Target sequence (a protein with an LtfC/p132/Gp6 beta-sandwich domain): MTAATYDLVIDQGSDFAIDLTITEGGTAKNLTGYSGRAQIRTTHAATSTSASFTVTIVNAANGTMKLELQAATTTALAAGRYVYDLEIHTANDATVKRLIQGSVTINQQVTR

Starting nanobody sequence: EVQLVESGGGLVQAGGSLRLSCVASGIDVEDAIIAWYRQPPGNERDWVATIAEDILLYADSVKGRFTVSRDNAKNTLYLQMNSLEPEDTATYYCWDRKYKIWGQGTLVTVSS

The two are predicted to dock like this:
């Protein structure tokens, strides 16, 4: 299974949340024993992280998880285009799997 | 050549359910990244859900109520909408990421 490509659009100054269900062969993937991590960077090669999503495993048996950014974080991100990915991993990174990768567009806020 | 045709919209009472269909031609839904959007009356088009490979993604506002799925044999994407609320009233569109093609939309009206 290769990582899915999915692009995100996030409004600067607003909270952001999306919910995911991970499947394998049409069946929910059991996420027991996994944790998630997801980072936003200006480019794939950037040495510093522009922001990190909060990744929550909502129901491991049913393959559900959530990615969030708080309004404070989206306010602090300059408007523009970024790259991101989402990984799940086991303890000590014994298994690491990238689930999604793509771009993040931060739309400029007007009201401030 | 590439076309997406939505159907299944209609009038439903609050708390009810509808299943929307998006029939694709010129592409295989199995390999596609296809999203559902909705446009409430007088408002901008909002993202609802996406299927990308083995990843199902949902806006926080519809989690637990809406389920996206596909039937590869019928080359059709579905949006199952449960526990409908008046705020779900909108024209629903499917959208293909690769060709940037929209369907014509199907109107869903939820009465209180």
């Amino acid at each position: 299974m290769t990582a899915a490509t999915y692009d995100l659009v996030i409004d600067q100054g607003s909270d952001f949340a999306i919910d995911l269900t991970i499947t394998e062969g049409g069946t929910a993937k059991n996420l027991t024993g996994y944790s998630g991590r997801a980072q936003i960077r200006t480019t794939h090669a950037a040495t510093s992280t522009s922001a990190s999503f909060t990744v929550t495993i909502v129901n491991a048996a049913n393959g559900t998880m959530k990615l969030e950014l708080q309004a404070a974080t989206t306010t602090a991100l300059a408007a523009g285009r970024y790259v991101y990915d989402l990984e799940i991993h086991t303890a000590n990174d014994a298994t690491v799997k990238r689930l999604i990768q793509g771009s993040v567009t931060i739309n400029q806020q007007v009201t401030r | 050549e590439v076309q997406l045709v939505e159907s299944g919209g209609g009038l439903v009472q609050a708390g009810g359910s509808l299943r929307l269909s998006c029939v694709a031609s010129g592409i295989d839904v199995e390999d596609a990244i296809i999203a559902w959007y909705r446009q409430p009356p007088g408002n901008e088009r909002d993202w609802v859900a996406t299927i990308a490979e083995d990843i199902l993604l949902y806006a926080d506002s519809v989690k637990g109520r809406f389920t996206v799925s596909r039937d590869n044999a019928k080359n059709t994407l579905y949006l199952q909408m449960n526990s409908l609320e008046p705020e779900d009233t909108a024209t629903y569109y499917c959208w293909d990421r690769k060709y940037k093609i929209w369907g014509q939309g199907t109107l869903v009206t939820v009465s209180s």

Residues are numbered sequentially along each chain, without an antibody numbering scheme. No binding experiment lies behind this account; every structure and outcome is a prediction.

The nanobody met the target mainly through CDR2, which ran alongside a target strand. Binder Asp54, Leu56 and Tyr58 made backbone-to-backbone hydrogen bonds with target Thr23, Thr21 and Asp19, respectively. Between them, binder Ile55 and Leu57 faced a hydrophobic patch formed by target Tyr6, Leu20, Ile22 and Ile100. In the binder's framework, Trp47 touched target Tyr6 and Ile18, while Asp60 and Lys63 formed salt bridges with target Lys66 and Asp19. Each mutant was built on the running best and compared with it.

## Mutant 1

Ala52→Val, Glu53→Asp and Leu57→Ile all lay in CDR2. Ala52 had grazed target Ala4, Glu53 had rested against it, and Leu57 had touched target Tyr6 and Leu20. The modelled interface improved, and this mutant became the running best. Val52 reached target Tyr6, Asp53 kept the Ala4 contact, and Ile57 added target Ile18. The two beta-branched side chains probably fitted the hydrophobic patch more closely, although no substitution was tested alone.

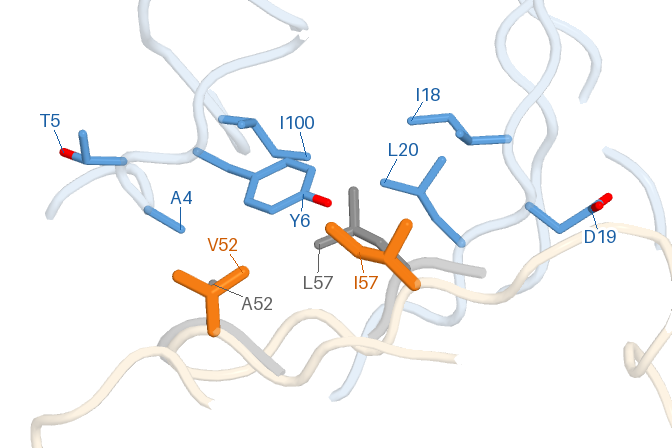
Leu57→Ile and Ala52→Val near target Tyr6, Ile18 and Leu20, with old side chains gray, new ones orange and target residues blue. Only one of the repeated predictions is pictured each time, with dashes for its possible hydrogen bonds; a bond that most other predictions lack is treated as absent in the text.

## Mutant 2

Val52→Leu and Ile57→Thr changed two binder residues touching target Tyr6, the second of which also met target Ile18 and Leu20. By the model, this mutant was far less likely to bind, and it was dropped. It could not be placed reliably on the target. Threonine may have put a hydroxyl into a nonpolar spot, or leucine may have crowded the tyrosine ring.

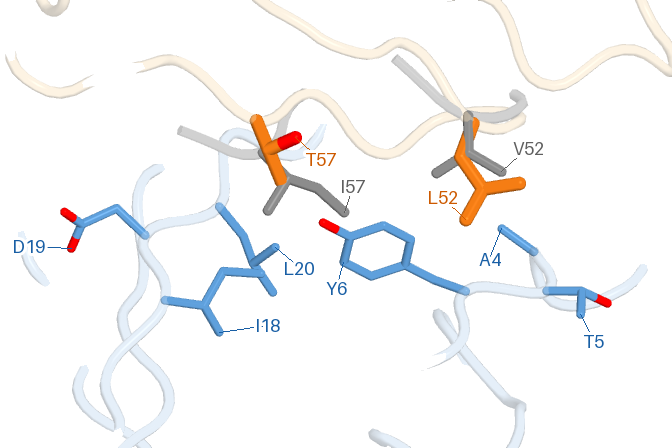
Ile57→Thr and Val52→Leu with target Tyr6, Ile18 and Leu20.

## Mutant 3

Ala32→Ser altered a CDR1 residue with no lasting target contact, and Asp54→Glu lengthened the acid beside target Thr23. The pair was predicted to be advantageous, and both entered the running best. Ser32 stayed off the interface. Glu54 kept the hydrogen bonds to target Thr23, touched target Glu24 and hydrogen-bonded to the backbone of target Gly25, while binder Ile55 gained target Leu99. Glutamate's longer reach into the target loop is the likeliest explanation, though Ser32 may have helped indirectly.

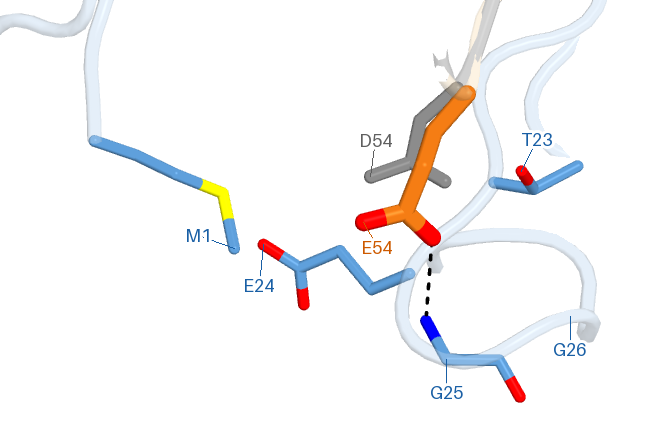
Asp54→Glu beside target Thr23, Glu24 and Gly25.

## Mutant 4

Asp53→Arg, Ile55→Leu and Leu56→Val came together. Asp53 had touched target Ala4, Ile55 had nestled among target Leu20, Ile22, Leu99 and Ile100, and Leu56 had lain against target Thr21. The modelled interface deteriorated sharply, so the running best stood. Arg53 added target Thr2, Leu55 exchanged target Ile22 and Leu99 for Tyr6, and Val56 kept only its backbone bond. Binder Trp47, Val52 and Glu54 also lost contacts. Leucine's different branching may have suited the cluster poorly, despite its similar size.

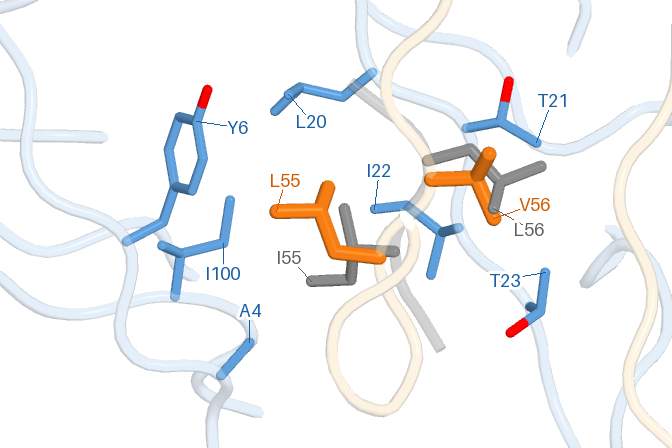
Ile55→Leu and Leu56→Val among target Leu20, Thr21, Ile22 and Ile100.

## Mutant 5

Ile57→Lys and Tyr58→Arg put positive charges into CDR2. Ile57 had been touching target Tyr6 and Ile18, and Tyr58 had paired with and leaned on target Asp19. The substitutions were predicted to be severely damaging and were not kept. No dependable bound arrangement emerged. The cost of burying lysine's charge in the hydrophobic patch plausibly outweighed any attraction between arginine and target Asp19.

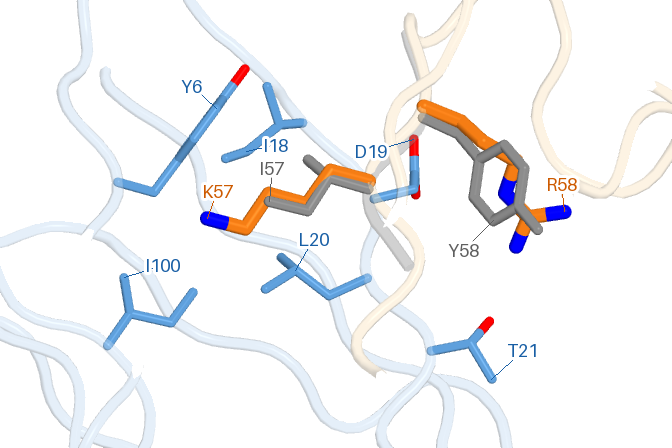
Ile57→Lys and Tyr58→Arg, laid onto the earlier pose, near target Tyr6, Ile18 and Asp19.

## Mutant 6

Thr50→Val removed a binder hydroxyl beside target Tyr6, and Ile55→Asn placed an amide where isoleucine had met target Leu20, Ile22, Leu99 and Ile100. Binding became much less likely in the model, leaving the running best unchanged. The mutant's position on the target was uncertain. Asparagine would probably find few hydrogen-bond partners among those nonpolar side chains, though Val50 may share the blame.

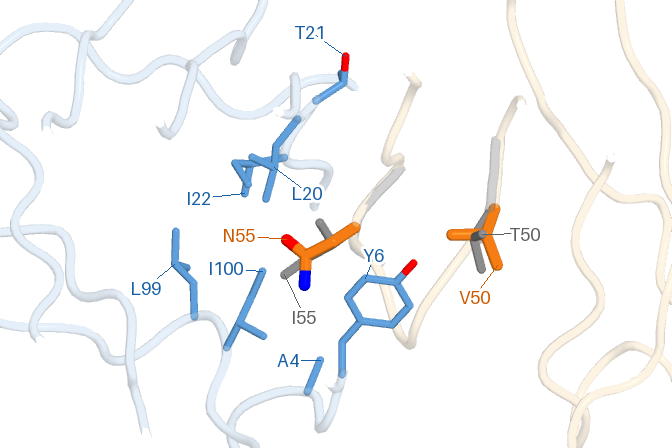
Ile55→Asn and Thr50→Val, laid onto the earlier pose, with target Tyr6, Leu20, Ile22 and Ile100.

## Mutant 7

Ile55→Val shortened the binder side chain in that same cluster, and Leu56→Ile reshaped the one lying on target Thr21. The modelled interface deteriorated greatly, and neither was retained. Val55 still reached the same target residues, but Ile56 held only the backbone bond. Further along, binder Trp47 lost target Ile18, and binder Asp60 lost target Ala17 and its salt bridge to target Lys66. Small changes in shape may have shifted how the whole strand sat.

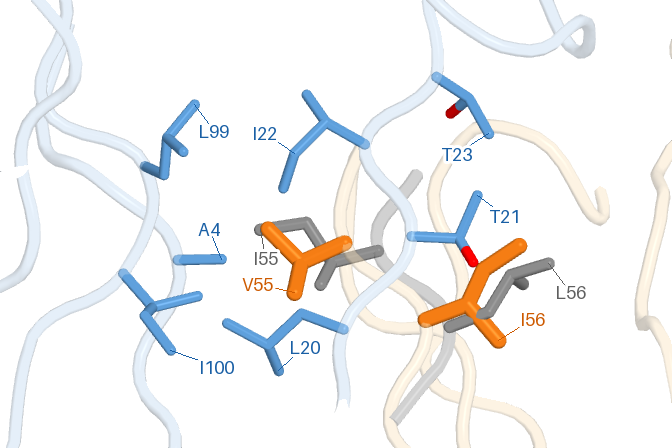
Ile55→Val and Leu56→Ile against target Leu20, Thr21, Ile22 and Leu99.

## Mutant 8

Asp53→Glu, Leu56→Val and Tyr58→Ser replaced binder side chains resting on target Ala4, Thr21 and Asp19, respectively. The model rated this mutant less likely to bind, and it was set aside. Glu53 still touched target Ala4. Val56 and Ser58 preserved their backbone hydrogen bonds but lost their packing, which suggests that side chains covering the target strand added something to backbone pairing.

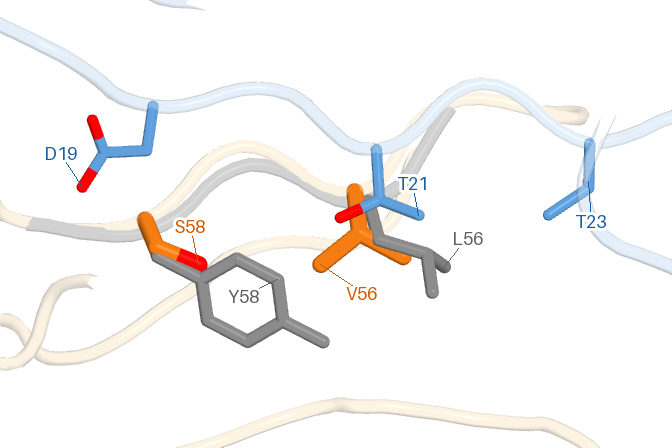
Leu56→Val and Tyr58→Ser opposite target Asp19, Thr21 and Thr23.

## Mutant 9

Leu56→Asn changed the binder residue on target Thr21, and Arg97→Tyr changed a CDR3 residue that only brushed target Thr5 and Asp7. The pair was predicted to be tolerated, with no clear gain, so the running best stayed. Asn56 kept just its backbone bond. Tyr97 packed against and hydrogen-bonded to target Tyr6, which binder Ile33 now touched too. Gains there may have offset the loss along the strand.

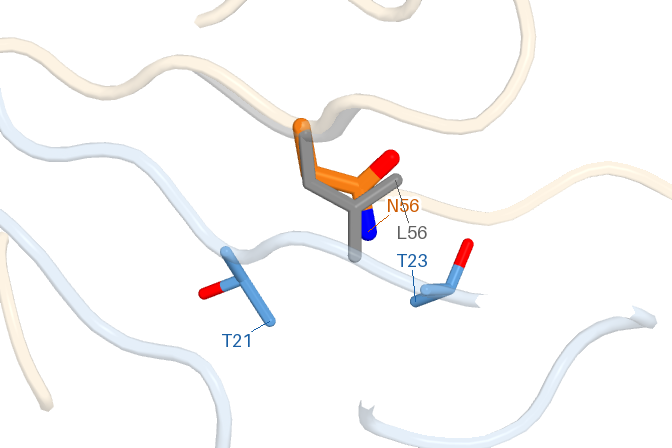
Leu56→Asn next to target Thr21 and Thr23.

## Mutant 10

The binder received Val52→Ile, Glu54→Asp and Lys100→Arg. Val52 had touched target Tyr6, Glu54 had engaged target Thr23 through Gly25, and Lys100 in CDR3 had made no stable contact. This combination was far less likely to bind, by the model, and was discarded. Ile52 added target Ala4 as binder Asp53 lost it, and Arg100 remained uninvolved. Asp54 gained a hydrogen bond to target Thr23 but no longer reached target Glu24 or Gly25. Shorter reach at 54 and crowding at 52 could both have contributed.

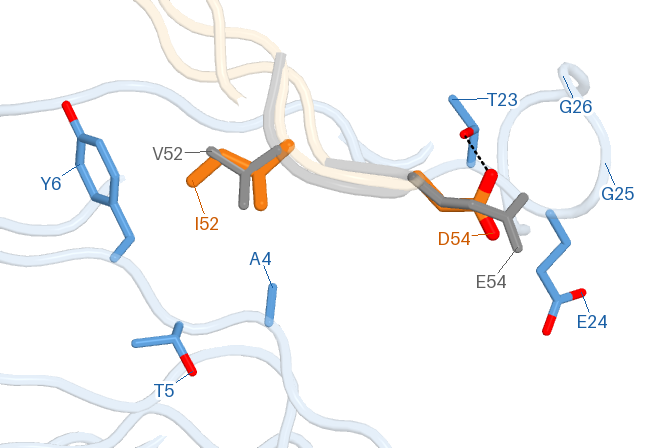
Glu54→Asp and Val52→Ile with target Ala4, Tyr6, Thr23 and Gly25.

## Mutant 11

Val52→Met lengthened the binder side chain on target Tyr6, while Arg97→Asn replaced the one skimming target Thr5 and Asp7. The predicted damage was large, and the running best held. Met52 spread across target Ala4, Tyr6 and Ile100, and Asn97 had no regular partner. Binder Asp53 and Asp60 lost target Ala4 and Ala17, respectively. Methionine may have won its extra contacts by pushing its neighbours out of place.

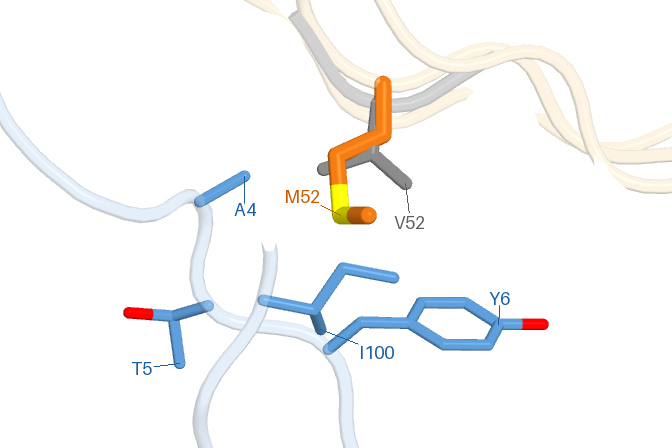
Val52→Met near target Ala4, Tyr6 and Ile100.

## Mutant 12

Val52→Leu, Leu56→Thr and Ile57→Ser were combined. Val52 had contacted target Tyr6, Leu56 target Thr21, and Ile57 target Tyr6 and Ile18. The modelled interface deteriorated severely, and none was carried forward. With no trustworthy placement, new contacts could not be read. As in mutant 2, leucine at 52 accompanied a small polar residue at 57, so crowding and lost hydrophobic packing remained inseparable explanations.

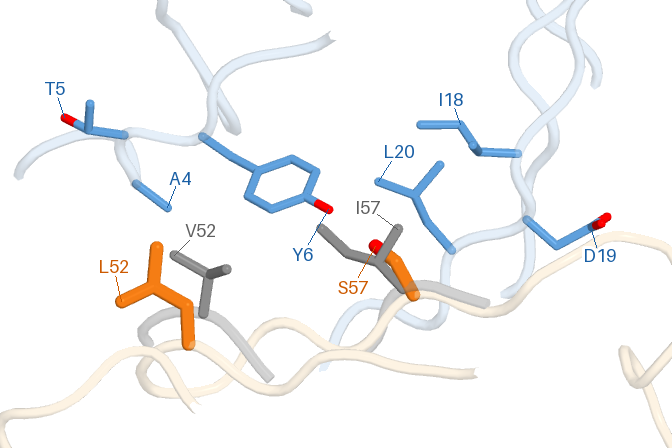
Ile57→Ser and Val52→Leu, laid onto the earlier pose, by target Tyr6, Ile18 and Leu20.

## Mutant 13

Ile34→Leu changed a CDR1 residue with no persistent target contact, and Arg97→Asp reversed a binder charge at the fringe of target Thr5 and Asp7. This mutant was more likely to bind, by the model, and became the running best. Neither new residue held a contact with the target. Binder Ile33 settled against target Tyr6, while binder Asp60 lost target Ala17. Leu34 may have repositioned its neighbour, but the contacts do not clearly explain the gain.

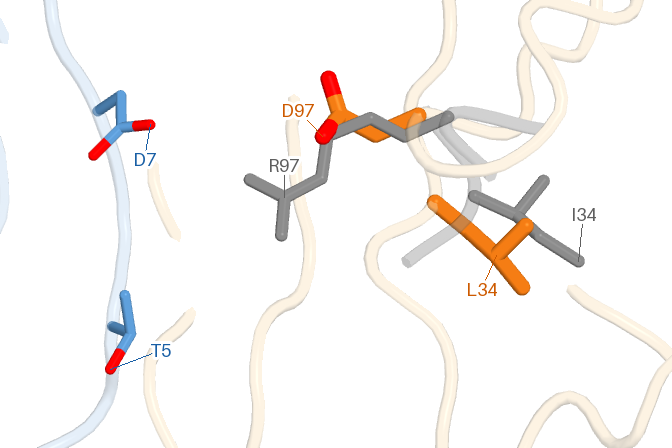
Arg97→Asp and Ile34→Leu with target Thr5 and Asp7.

## Mutant 14

Ile55→Phe and Leu56→Pro altered the middle of the binder's paired strand. Ile55 had sat among target Leu20, Ile22, Leu99 and Ile100, while Leu56 had bonded to the backbone of target Thr21 and covered both it and Thr23. The pair was predicted to be highly damaging and was rejected. The model found no convincing complex. Proline lacks the backbone NH used in strand pairing, and phenylalanine may have been too bulky for the cluster.

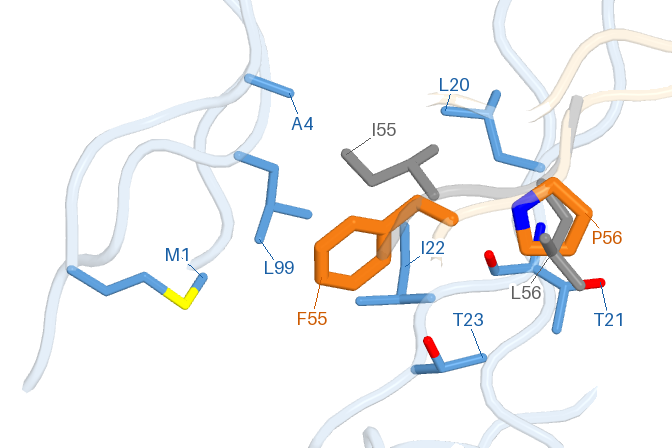
Ile55→Phe and Leu56→Pro, laid onto the earlier pose, along target Leu20, Thr21, Ile22 and Thr23.

## Mutant 15

Ile33→Phe, Asp53→Gly and Tyr58→Lys affected binder residues that had met target Tyr6, Ala4 and the Asp19 backbone, respectively. Predicted likelihood of binding fell steeply, and the running best was kept. Phe33 still touched target Tyr6, Lys58 added packing on target Asp19, and Gly53 lost contact. Binder Thr50 lost its hydrogen bond to target Tyr6, Val52 moved from that ring to target Ala4, and Ile55 lost target Leu20. The larger ring or the flexible glycine may have unsettled CDR2.

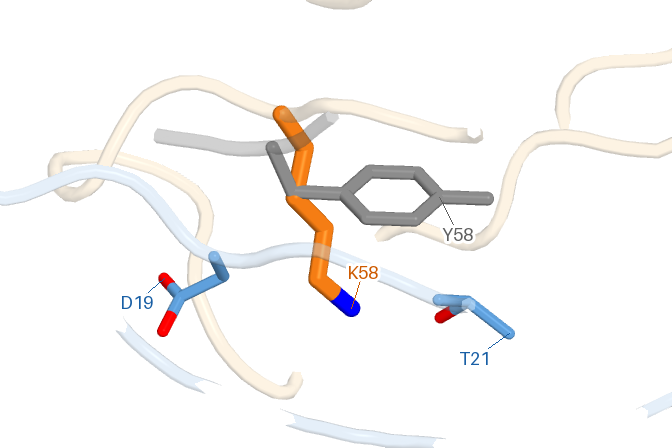
Tyr58→Lys beside target Asp19 and Thr21.

## Mutant 16

Asp53→Trp and Leu56→Phe put aromatic rings where binder side chains had touched target Ala4 and target Thr21 and Thr23, respectively. The modelled interface deteriorated markedly, and both were left behind. Trp53 found no stable partner, and Phe56 kept its backbone bond but packed only on target Thr23. Binder Ile33 lost target Tyr6, although Val52 and Glu54 gained packing on target Ala4 and Gly25. The large rings apparently fitted these positions poorly.

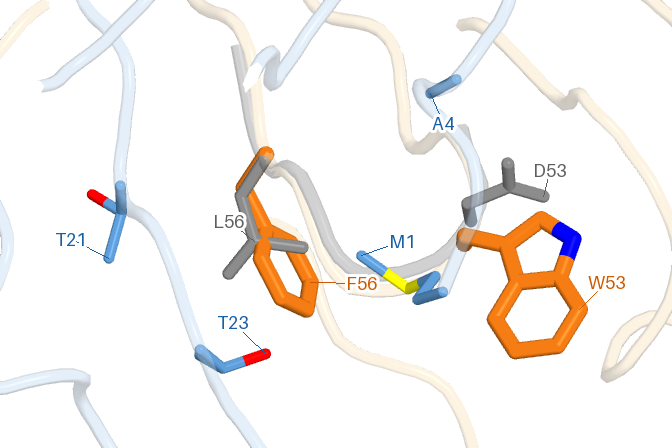
Leu56→Phe and Asp53→Trp with target Ala4, Thr21 and Thr23.

## Mutant 17

Asp53→Trp was paired with Ile57→Val, replacing the binder's contact with target Ala4 and trimming the side chain on target Tyr6, Ile18 and Leu20. By the model, the mutant was much less likely to bind, and it was not adopted. Its bound position remained unresolved. Valine may have underfilled the patch, but tryptophan at 53 had also appeared in mutant 16 and could itself have been responsible.

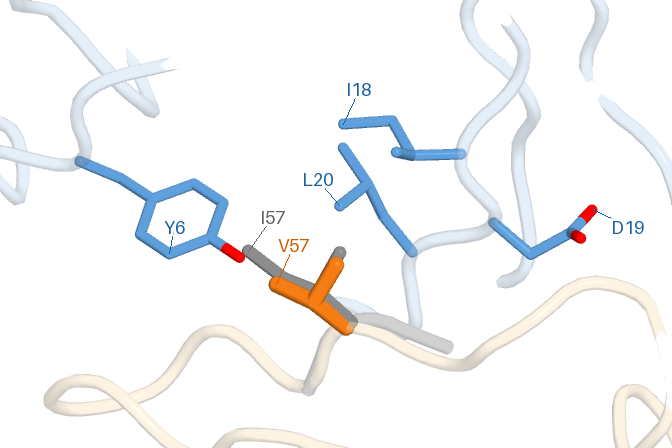
Ile57→Val near target Tyr6, Ile18 and Leu20.

## The overall best

Mutant 13 was the overall best, carrying Ala32→Ser, Ile34→Leu, Ala52→Val, Glu53→Asp, Asp54→Glu, Leu57→Ile and Arg97→Asp. It was predicted to be far more likely to bind than the starting nanobody, although its interface was modelled with only moderate confidence.

Final nanobody sequence: EVQLVESGGGLVQAGGSLRLSCVASGIDVEDSILAWYRQPPGNERDWVATIVDEILIYADSVKGRFTVSRDNAKNTLYLQMNSLEPEDTATYYCWDDKYKIWGQGTLVTVSS

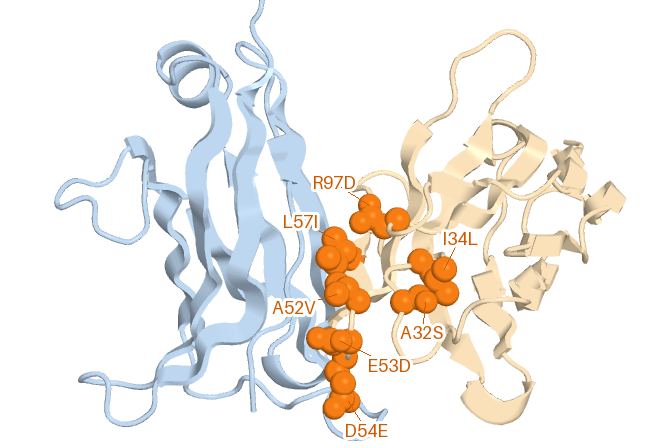
The whole final complex, with the target pale blue, the binder pale orange and side chains that differ from the start as orange spheres.

## What this target wants

The predictions favored a CDR2 whose backbone at 54, 56 and 58 paired with target Thr23, Thr21 and Asp19, with isoleucines at 55 and 57 filling the hydrophobic patch. They also favored glutamate at 54 to reach the target loop, leucine at 56 to cover the strand, and compact valine at 52, which joined binder Ile33 and Thr50 around target Tyr6. Binder Asp53 and Tyr58 were never bettered, and Asp60 and Lys63 supplied salt bridges to target Lys66 and Asp19. Binder position 97 accepted quite different side chains.

The predictions disfavored polar or charged residues at 55 and 57, side chains larger than valine at 52, bulky residues or glycine at 53, and proline, phenylalanine or beta-branched residues at 56. Even mutants with conservative replacements for the two isoleucines fared badly, suggesting that shape mattered alongside hydrophobicity. Because every mutant combined substitutions, each single-position preference remains an inference.